A phenylalanine in a short helix, flanked by glutamate and asparagine, marks the binding site on this target, a nitroreductase domain-containing protein from Actinomycetota. Nothing was tested at the bench, and all structures and changes in binding are computational predictions.

Target sequence: MRAQTAVPVHEVIATRRSPRSFDQSAMLSDTDLIAIMEAARWAPSAFNGQPWRFFIGKRGEEVFSRTLSSLIEFNQQWAQNSSALILVAAKPTRDDGSIHADYQFDCGLAVAQLVFETHSRGFVAHQMTGFDKEKARENLAMASDLVPVVAIAIGKQDLPEKLPDAMAERELAPRARKPLEEIVIAGLPQL

Starting binder, a 65-residue minibinder: RDYEKMTDEELEEYKEEIAKARGLSDEEVEEIEEEVEEAEKRSPDGKLSKVDILFLWADGVYDYW

Modelled complex:
């Protein structure tokens, strides 16, 4: 279902959702995965600090199963059917040991770009913070200077009816956002 | 597990488990509880199911809309 917008926006922005129903037979090709990661890699960052670090596994690979087991159980029930899981971590310090204060913002830019690339290639992405940070560190043998940020499930969207009823209902629900007038504090043009 | 059949006590225990796993501060927990209250006000019955509450605890705002 398309977003309601005051003026037209890019198709991928208008149609992007975060579904939980995935086609269990769908595979993410190596080329698709590389493209998605290139989209993340070319995000801007403060002083080109590039604080983002990724752990990626396709379904059937070790990194997938290690990431899946770090999700809280509620999220495992649907994310297990995805084609790939990504655990996004950040390096919050620069090479010289100084603090990269903008690392969360920069990671958000990279994640937004990879989500749009995923969607443009006929897949869907679902970000979640519902994972166990300590399990993620252990399961992925995460270096001590990394901070877990977000987990992402990627797959080909399937029918909502394949989900339990409560999840299917949520997947079909219309999307809503605050009005532009509420979020643009000053300078919003009148149309 | 069948989340719709949890007792109220089981739900509260699981919420605490999720908060610990996610590393949530007391302030973040309070924010989630406020989001539950606001969502209940908007619901047709004035109440969320246990599964709907767990959506807010498990996935945060990225998922809901």
């Amino acid at each position: 279902m398309r977003a309601q917008t005051a003026v037209p926006v890019h198709e991928v922005i208008a149609t992007r959702r975060s579904p939980r129903s995935f086609d269990q037979s769908a595979m993410l090709s190596d080329t698709d995965l590389i493209a998605i990661m290139e989209a993340a890699r070319w995000a801007p960052s403060a002083f080109n600090g590039q604080p983002w670090r990724f752990f990626i596994g396709k379904r059937g690979e070790e990194v997938f199963s290690r990431t899946l087991s770090s999700l809280i159980e509620f999220n495992q029930q649907w994310a297990q059917n995805s084609s790939a899981l990504i655990l996004v971590a950040a390096k919050p310090t620069r090479d010289d040991g100084s603090i990269h204060a903008d690392y969360q913002f920069d990671c958000g830019l990279a994640v937004a770009q990879l989500v749009f690339e995923t969607h443009s290639r006929g897949f869907v992405a679902h970000q979640m913070t519902g994972f166990d940070k300590e399990k993620a560190r252990e399961n992925l043998a995460m270096a001590s200077d990394l901070v877990p940020v977000v987990a992402i499930a990627i797959g080909k969207q399937d029918l909502p009816e394949k989900l339990p009823d409560a999840m299917a209902e949520r997947e079909l629900a219309p999307r809503a956002r605050k009005p532009l007038e509420e979020i643009v504090i000053a300078g919003l043009p009148q149309l | 597990r069948d989340y719709e059949k949890m007792t109220d006590e089981e739900l509260e225990e699981y919420k605490e488990e999720i908060a610990k796993a996610r590393g949530l501060s007391d302030e973040e927990v309070e924010e989630i509880e406020e989001e539950v209250e606001e969502a209940e006000k908007r619901s047709p019955d004035g109440k969320l199911s246990k599964v709907d509450i767990l959506f807010l605890w498990a996935d945060g705002v990225y998922d809901y809309w």

That phenylalanine, the target's Phe74, lay against the binder's N-terminal loop and its first and third helices. Every mutation below was made in the binder.

## Mutant 1

Tyrosine was put in place of Val61, a loop residue with no persistent target contact. Predicted affinity increased, and this became the best design so far. The ring packed against the target's Gln127, Met128 and Thr129, probably reaching surface that valine was too short to cover.

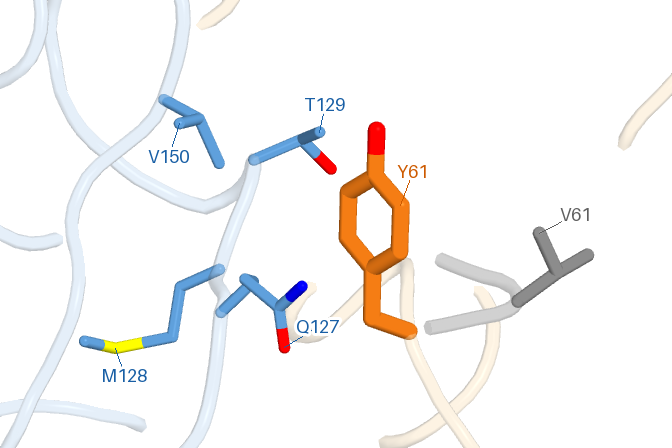
Tyrosine in place of Val61 near target Gln127, Met128 and Thr129, with the old side chain gray, the new one orange and target residues blue. The close-ups each come from a single predicted structure, whose polar contacts are dashed; the text counts only contacts that most of the models share.

## Mutant 2

This mutant had glutamine in place of Phe55, which lay in the third helix against the target's Arg20, Phe74, Met167 and Arg170. It ranked lower. Glutamine hydrogen-bonded to Arg20 but no longer packed against either arginine, suggesting that a polar bond poorly replaced nonpolar coverage.

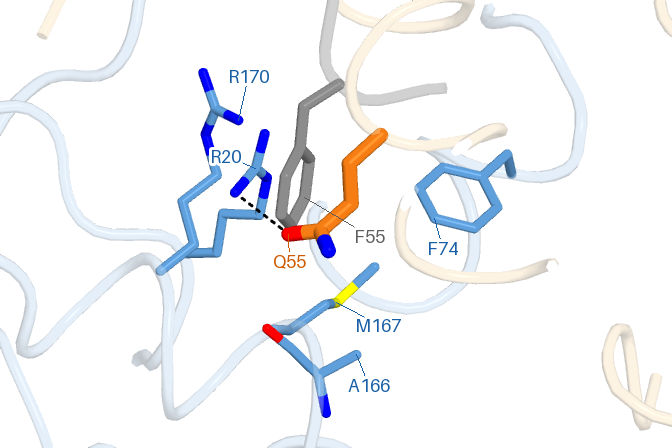
Glutamine in place of Phe55, with target Arg20, Phe74, Met167 and Arg170.

## Mutant 3

The mutations were glycine in place of Pro44, glutamate in place of Val51, tyrosine in place of Phe55 and valine in place of Tyr61. Pro44 had no lasting contact, while Val51 touched the target's Phe74 and Ala166. The modelled interface deteriorated sharply. Val61 lost the tyrosine's packing, Tyr55 left target Phe74 and Met167, and Glu51 brought charge against nonpolar residues. Any of these could have contributed.

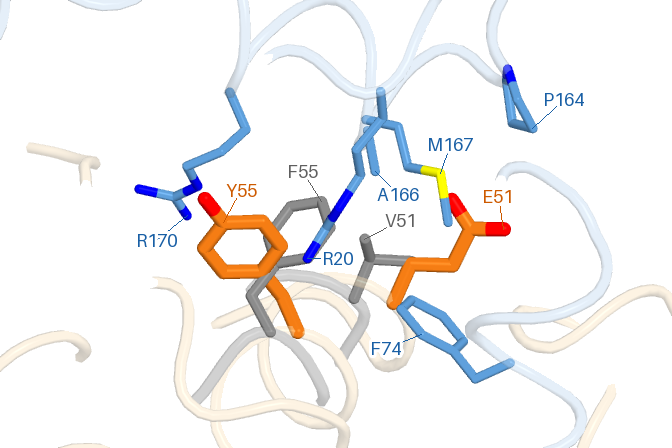
Tyrosine in place of Phe55 and glutamate in place of Val51, with target Arg20, Phe74, Ala166 and Arg170.

## Mutant 4

Histidine was introduced in place of Arg22, a first-helix residue that hydrogen-bonded to the target's Thr129 and Lys133 and lay against Gly130. The mutant was predicted to bind far worse and could not be placed reliably on the target. Histidine may have lacked the reach and hydrogen-bonding geometry of arginine.

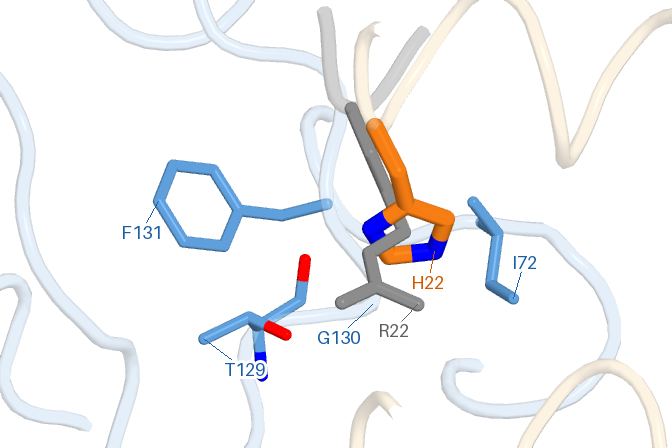
Histidine in place of Arg22, with target Thr129, Gly130 and Phe131.

## Mutant 5

Tyrosine in place of Gly60 altered a loop position that only grazed the target's Thr129. The mutation was predicted to impair binding. The ring found no stable partner, and the binder's Asp59 lost its backbone hydrogen bonds to Thr129, so glycine may have permitted a useful backbone shape.

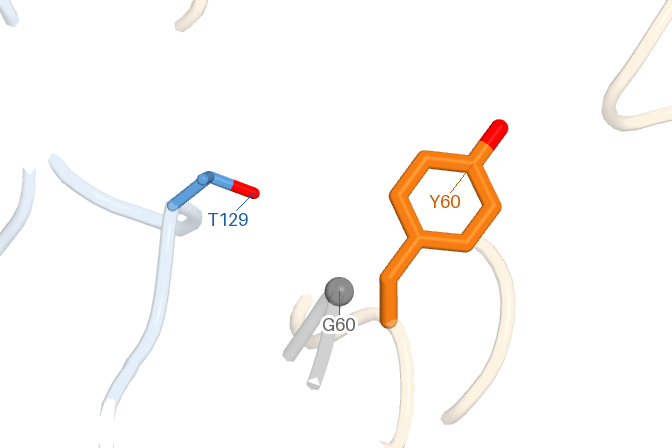
Tyrosine in place of Gly60, with target Thr129.

## Mutant 6

This mutant combined tryptophan in place of Tyr14, arginine in place of both Phe55 and Tyr61, and asparagine in place of Asp59. Tyr14 had touched the target's Phe74, and Asp59 its Arg20, His126 and Thr129. Predicted affinity decreased greatly. Trp14 and Arg61 made no lasting contacts, Asn59 lacked the salt bridge to Arg20, and Arg55 sat near target Arg20 and Arg170. Charge repulsion was one plausible cause among several.

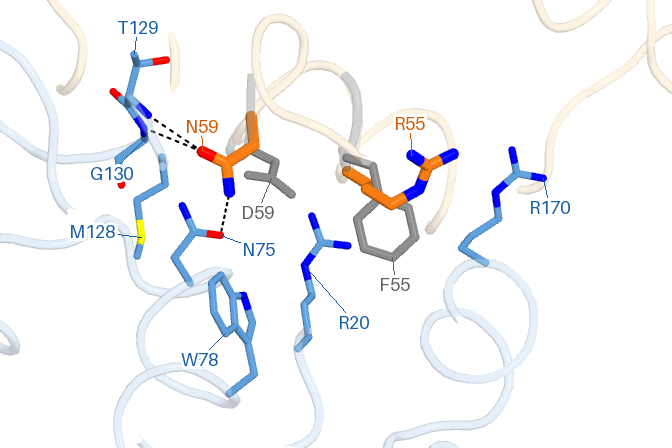
Asparagine in place of Asp59 and arginine in place of Phe55, with target Arg20, Asn75, Thr129 and Arg170.

## Mutant 7

Leucine was tried in place of Val51, which met the target's Phe74 and Ala166 from the third helix. The ranking hardly moved, and valine stayed. Leucine also reached target Met167, apparently to little benefit.

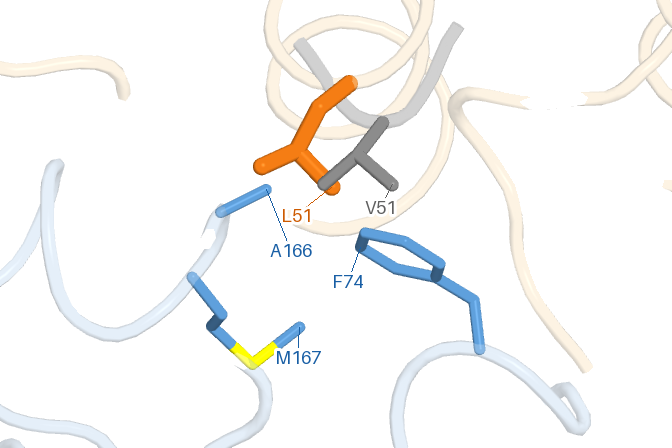
Leucine in place of Val51, with target Phe74, Ala166 and Met167.

## Mutant 8

Isoleucine in place of Tyr3 changed an N-terminal residue that packed against the target's Phe74 and Gln77 and hydrogen-bonded to the Phe74 backbone. Predicted affinity was essentially unchanged, and the mutation was not kept. Isoleucine retained only the Phe74 packing, suggesting that the hydroxyl was dispensable.

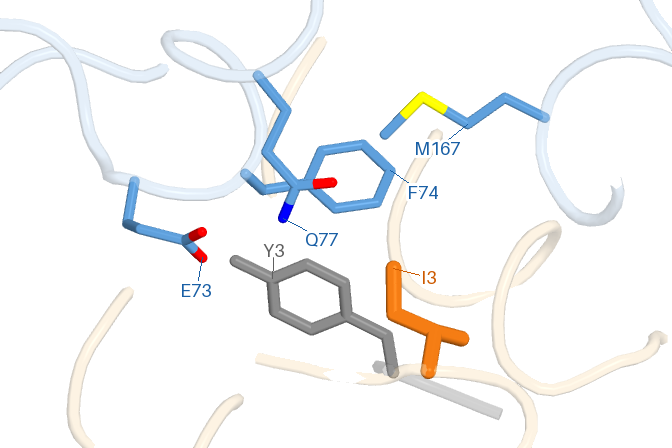
Isoleucine in place of Tyr3, with target Glu73, Phe74 and Gln77.

## Mutant 9

This mutant carried histidine in place of Tyr14, which rested on the target's Phe74 and hydrogen-bonded to its backbone. It ranked about level and was not adopted. Histidine made no lasting contact, but new hydrogen bonds from the binder's Glu4 to the backbone of target Asp165 and Ala166 may have compensated.

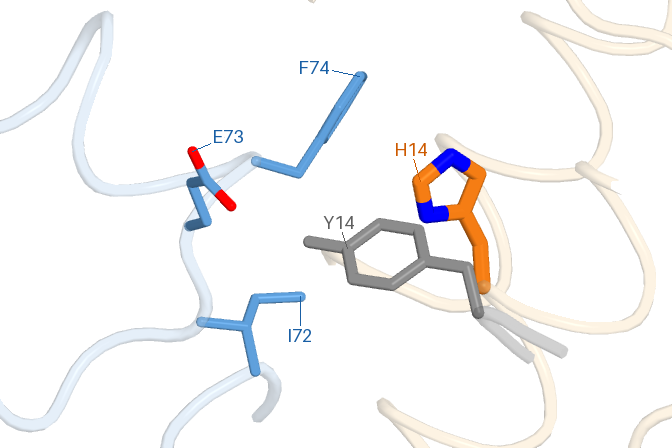
Histidine in place of Tyr14, with target Ile72, Glu73 and Phe74.

## Mutant 10

Glutamate in place of both Arg1 and Phe55 accompanied asparagine in place of Ala58 and leucine in place of Tyr61. Arg1 had formed a salt bridge with the target's Glu73, and Ala58 had touched its Ile72, Phe74, Asn75 and Gly130. The combination was predicted to impair binding severely. No dependable binding geometry emerged, so charge reversal, crowding and lost packing all remained possible explanations.

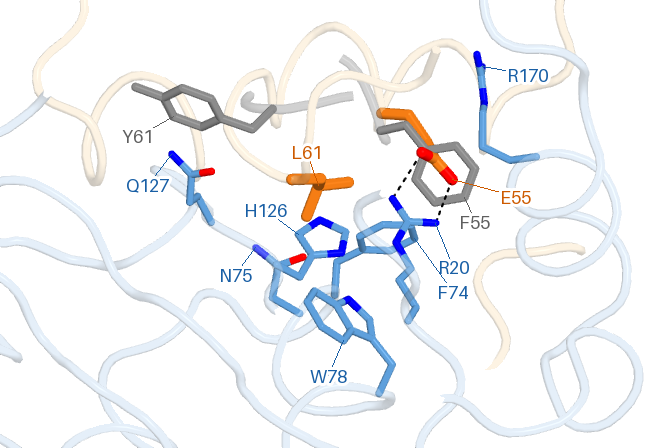
Glutamate in place of Phe55 and leucine in place of Tyr61, with target Arg20, Phe74, Gln127 and Arg170.

## Mutant 11

Methionine was put in place of Phe55, amid the target's Arg20, Phe74, Met167 and Arg170. The modelled interface improved, making this the best design so far. Methionine kept the same partners, and the binder's Asp59 gained packing against target Met128. A flexible nonpolar chain may have fitted better than either a rigid ring or polar glutamine.

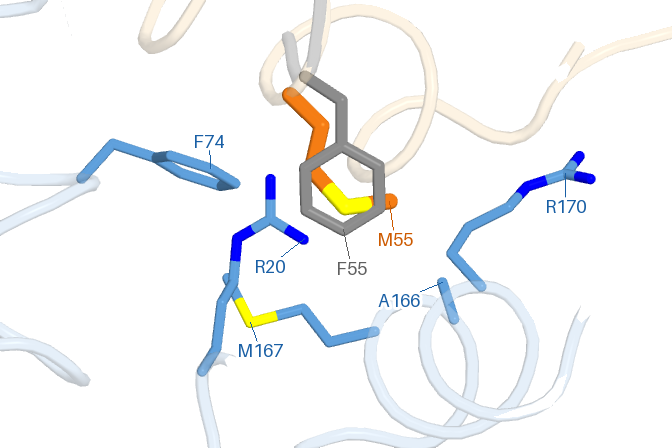
Methionine in place of Phe55, with target Arg20, Phe74, Met167 and Arg170.

## Mutant 12

The mutations were tyrosine in place of Arg1, glutamine in place of Tyr3, isoleucine in place of Met55 and leucine in place of Asp59. Arg1 and Asp59 had formed salt bridges with the target's Glu73 and Arg20, respectively, while Tyr3 and Met55 touched its Phe74. The mutant ranked far lower, and its position on the target was uncertain. Removing those charges may have mattered, but no mutation was isolated.

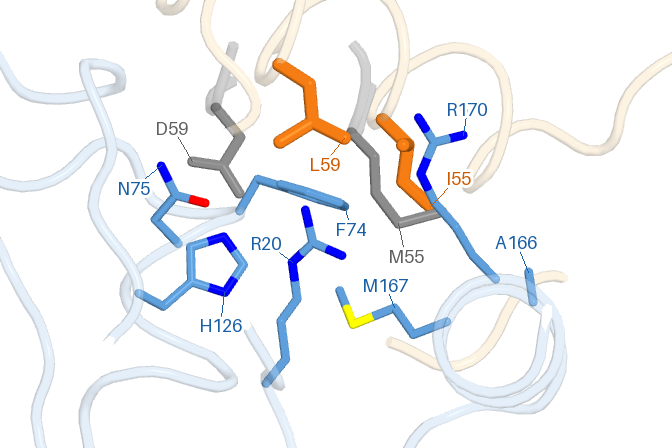
Leucine in place of Asp59 and isoleucine in place of Met55, with target Arg20, Phe74, His126 and Met167.

## Mutant 13

Asparagine was introduced in place of Trp65, the C-terminal residue, which lay against the target's Arg170. This design was predicted to bind worse. Asn65 shifted to target Arg16 and Arg175, and the binder's Asp59 and Tyr61 each lost a contact with target Thr129. A ring against Arg170 may have helped position the tail.

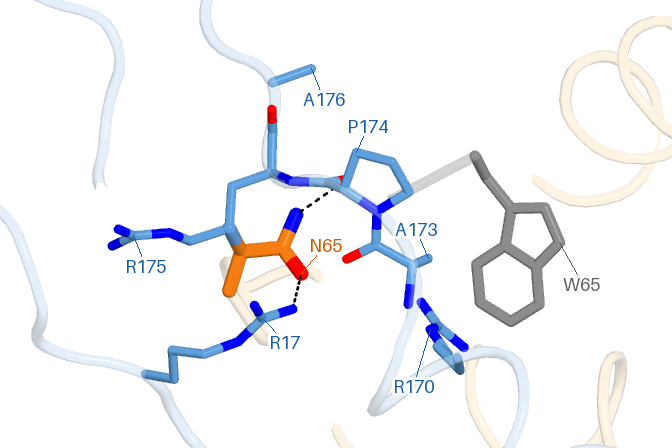
Asparagine in place of Trp65, with the old binder overlaid on the new pose near target Arg170 and Arg175.

## Mutant 14

This mutant had leucine in place of both Ile18 and Tyr64, tryptophan in place of Asp52 and glutamate in place of Met55. Ile18 had touched the target's Ile72, and the other three its Arg170, Asp52 through a salt bridge. Predicted affinity decreased steeply. Glu55 formed salt bridges with target Arg20 and Arg170 but left Phe74 and Met167, while positions 52 and 64 lost polar bonds to those arginines. The new charge pairs apparently could not offset the combined losses.

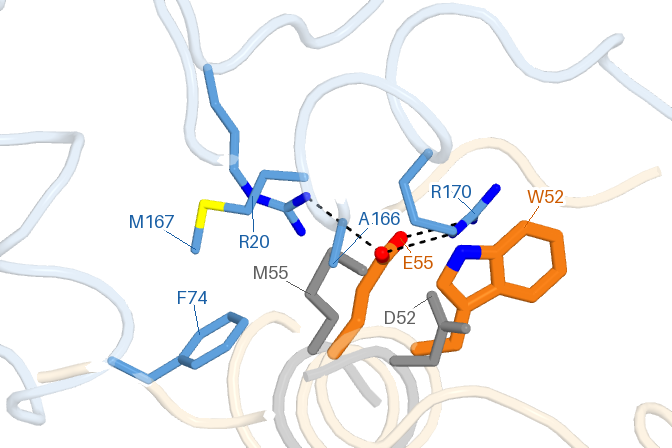
Glutamate in place of Met55 and tryptophan in place of Asp52, with target Arg20, Phe74, Met167 and Arg170.

## Mutant 15

Arginine in place of Ser43 lengthened a loop residue that had no regular target partner. The mutation was predicted to be roughly neutral and was dropped. Arg43 formed a salt bridge with the target's Glu169 but approached its Arg170, so attraction and repulsion may have cancelled.

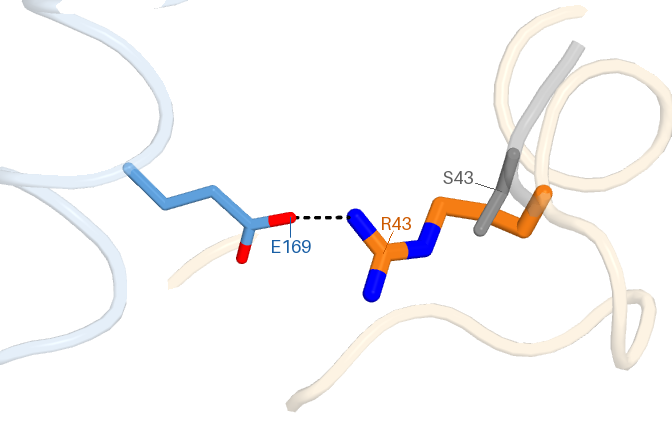
Arginine in place of Ser43, with target Glu169.

## Mutant 16

Tryptophan was tried in place of Val51, beside the target's Phe74 and Ala166. The mutant ranked much the same, and valine again stayed. The ring extended to target Pro164 and Met167, while the binder's Tyr3 lost some contacts. As with leucine, extra bulk seemed tolerated but unrewarded.

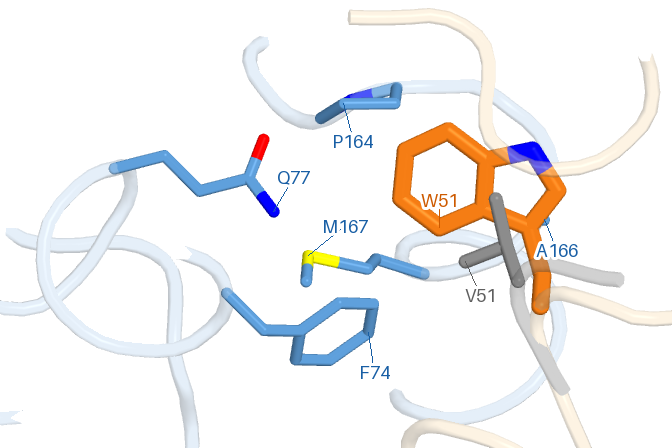
Tryptophan in place of Val51, with target Phe74, Pro164, Ala166 and Met167.

## Mutant 17

Phenylalanine in place of both Tyr3 and Trp65 was combined with glutamate in place of Gly23 and glycine in place of Ala58. Tyr3 and Ala58 had bordered the target's Phe74, Trp65 had touched its Arg170, and Gly23 had no lasting partner. The set was predicted to improve binding and became the best design so far.

Glu23 packed against target Lys133 and formed a salt bridge with Arg137, while the phenylalanines preserved packing on Phe74 and Arg170. Gly58 gave up side-chain packing but kept its backbone hydrogen bonds to target Asn75 and Gly130. The salt bridge was a plausible contributor, although no mutation could be credited alone.

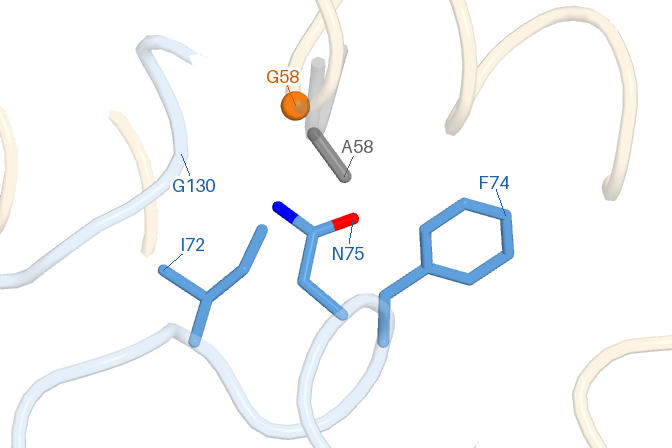
Glycine in place of Ala58, with target Ile72, Phe74, Asn75 and Gly130.

## Mutant 18

The mutations were asparagine in place of Arg22, proline in place of Leu48, isoleucine in place of Leu54 and tryptophan in place of Tyr64. Arg22 had engaged the target's Thr129 and Gly130, Leu48 had brushed Arg170, Leu54 had touched Phe74, and Tyr64 had contacted Arg20 and Arg170. The modelled interface deteriorated markedly. Asn22 still bonded to the Thr129 backbone but lost its side-chain hydroxyl and Gly130 as partners, and Trp64 lacked the hydrogen bond to Arg20. These losses, or backbone strain from proline, may have been responsible.

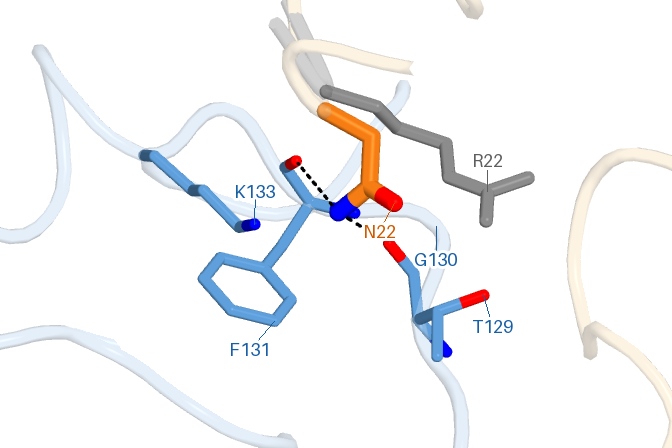
Asparagine in place of Arg22, with target Thr129, Gly130, Phe131 and Lys133.

## The final design and the target's preferences

Mutant 17 was the best overall, ranking far higher than the start with a confidently modelled interface. It carried Phe3, Glu23, Met55, Gly58, Tyr61 and Phe65.

Final sequence: RDFEKMTDEELEEYKEEIAKARELSDEEVEEIEEEVEEAEKRSPDGKLSKVDILMLWGDGYYDYF

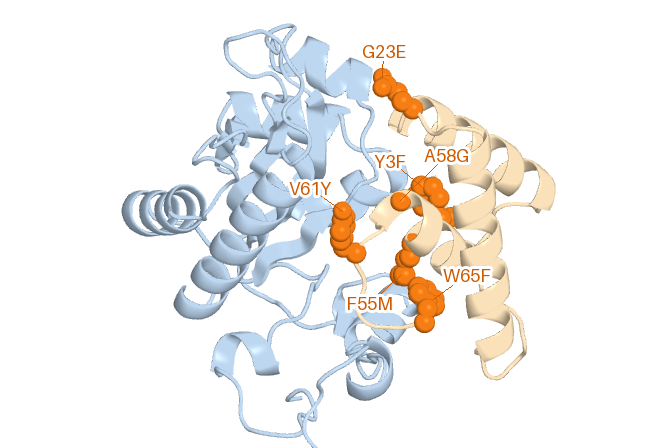
The final complex, with the target pale blue, the binder pale orange and side chains that differ from the start as orange spheres.

The predictions favored nonpolar side chains around the target's Phe74, supplied by binder positions 3, 51, 54 and 55. Methionine was best among those tried at 55, whereas added bulk at 51 brought nothing. They also favored binder Arg22 and Tyr61 along the target's Gln127 to Gly130 stretch, glycine at 60 and an aromatic ring at 65.

The best design paired binder Glu23, Asp52, Asp59 and Asp63 with target arginines, and binder Arg1 with target Glu73, although none of these pairs was tested alone. The changes to avoid, on these predictions, were shortening Arg22, placing polar or charged residues at 55, adding bulk at 60 and removing the ring at 61 or 65.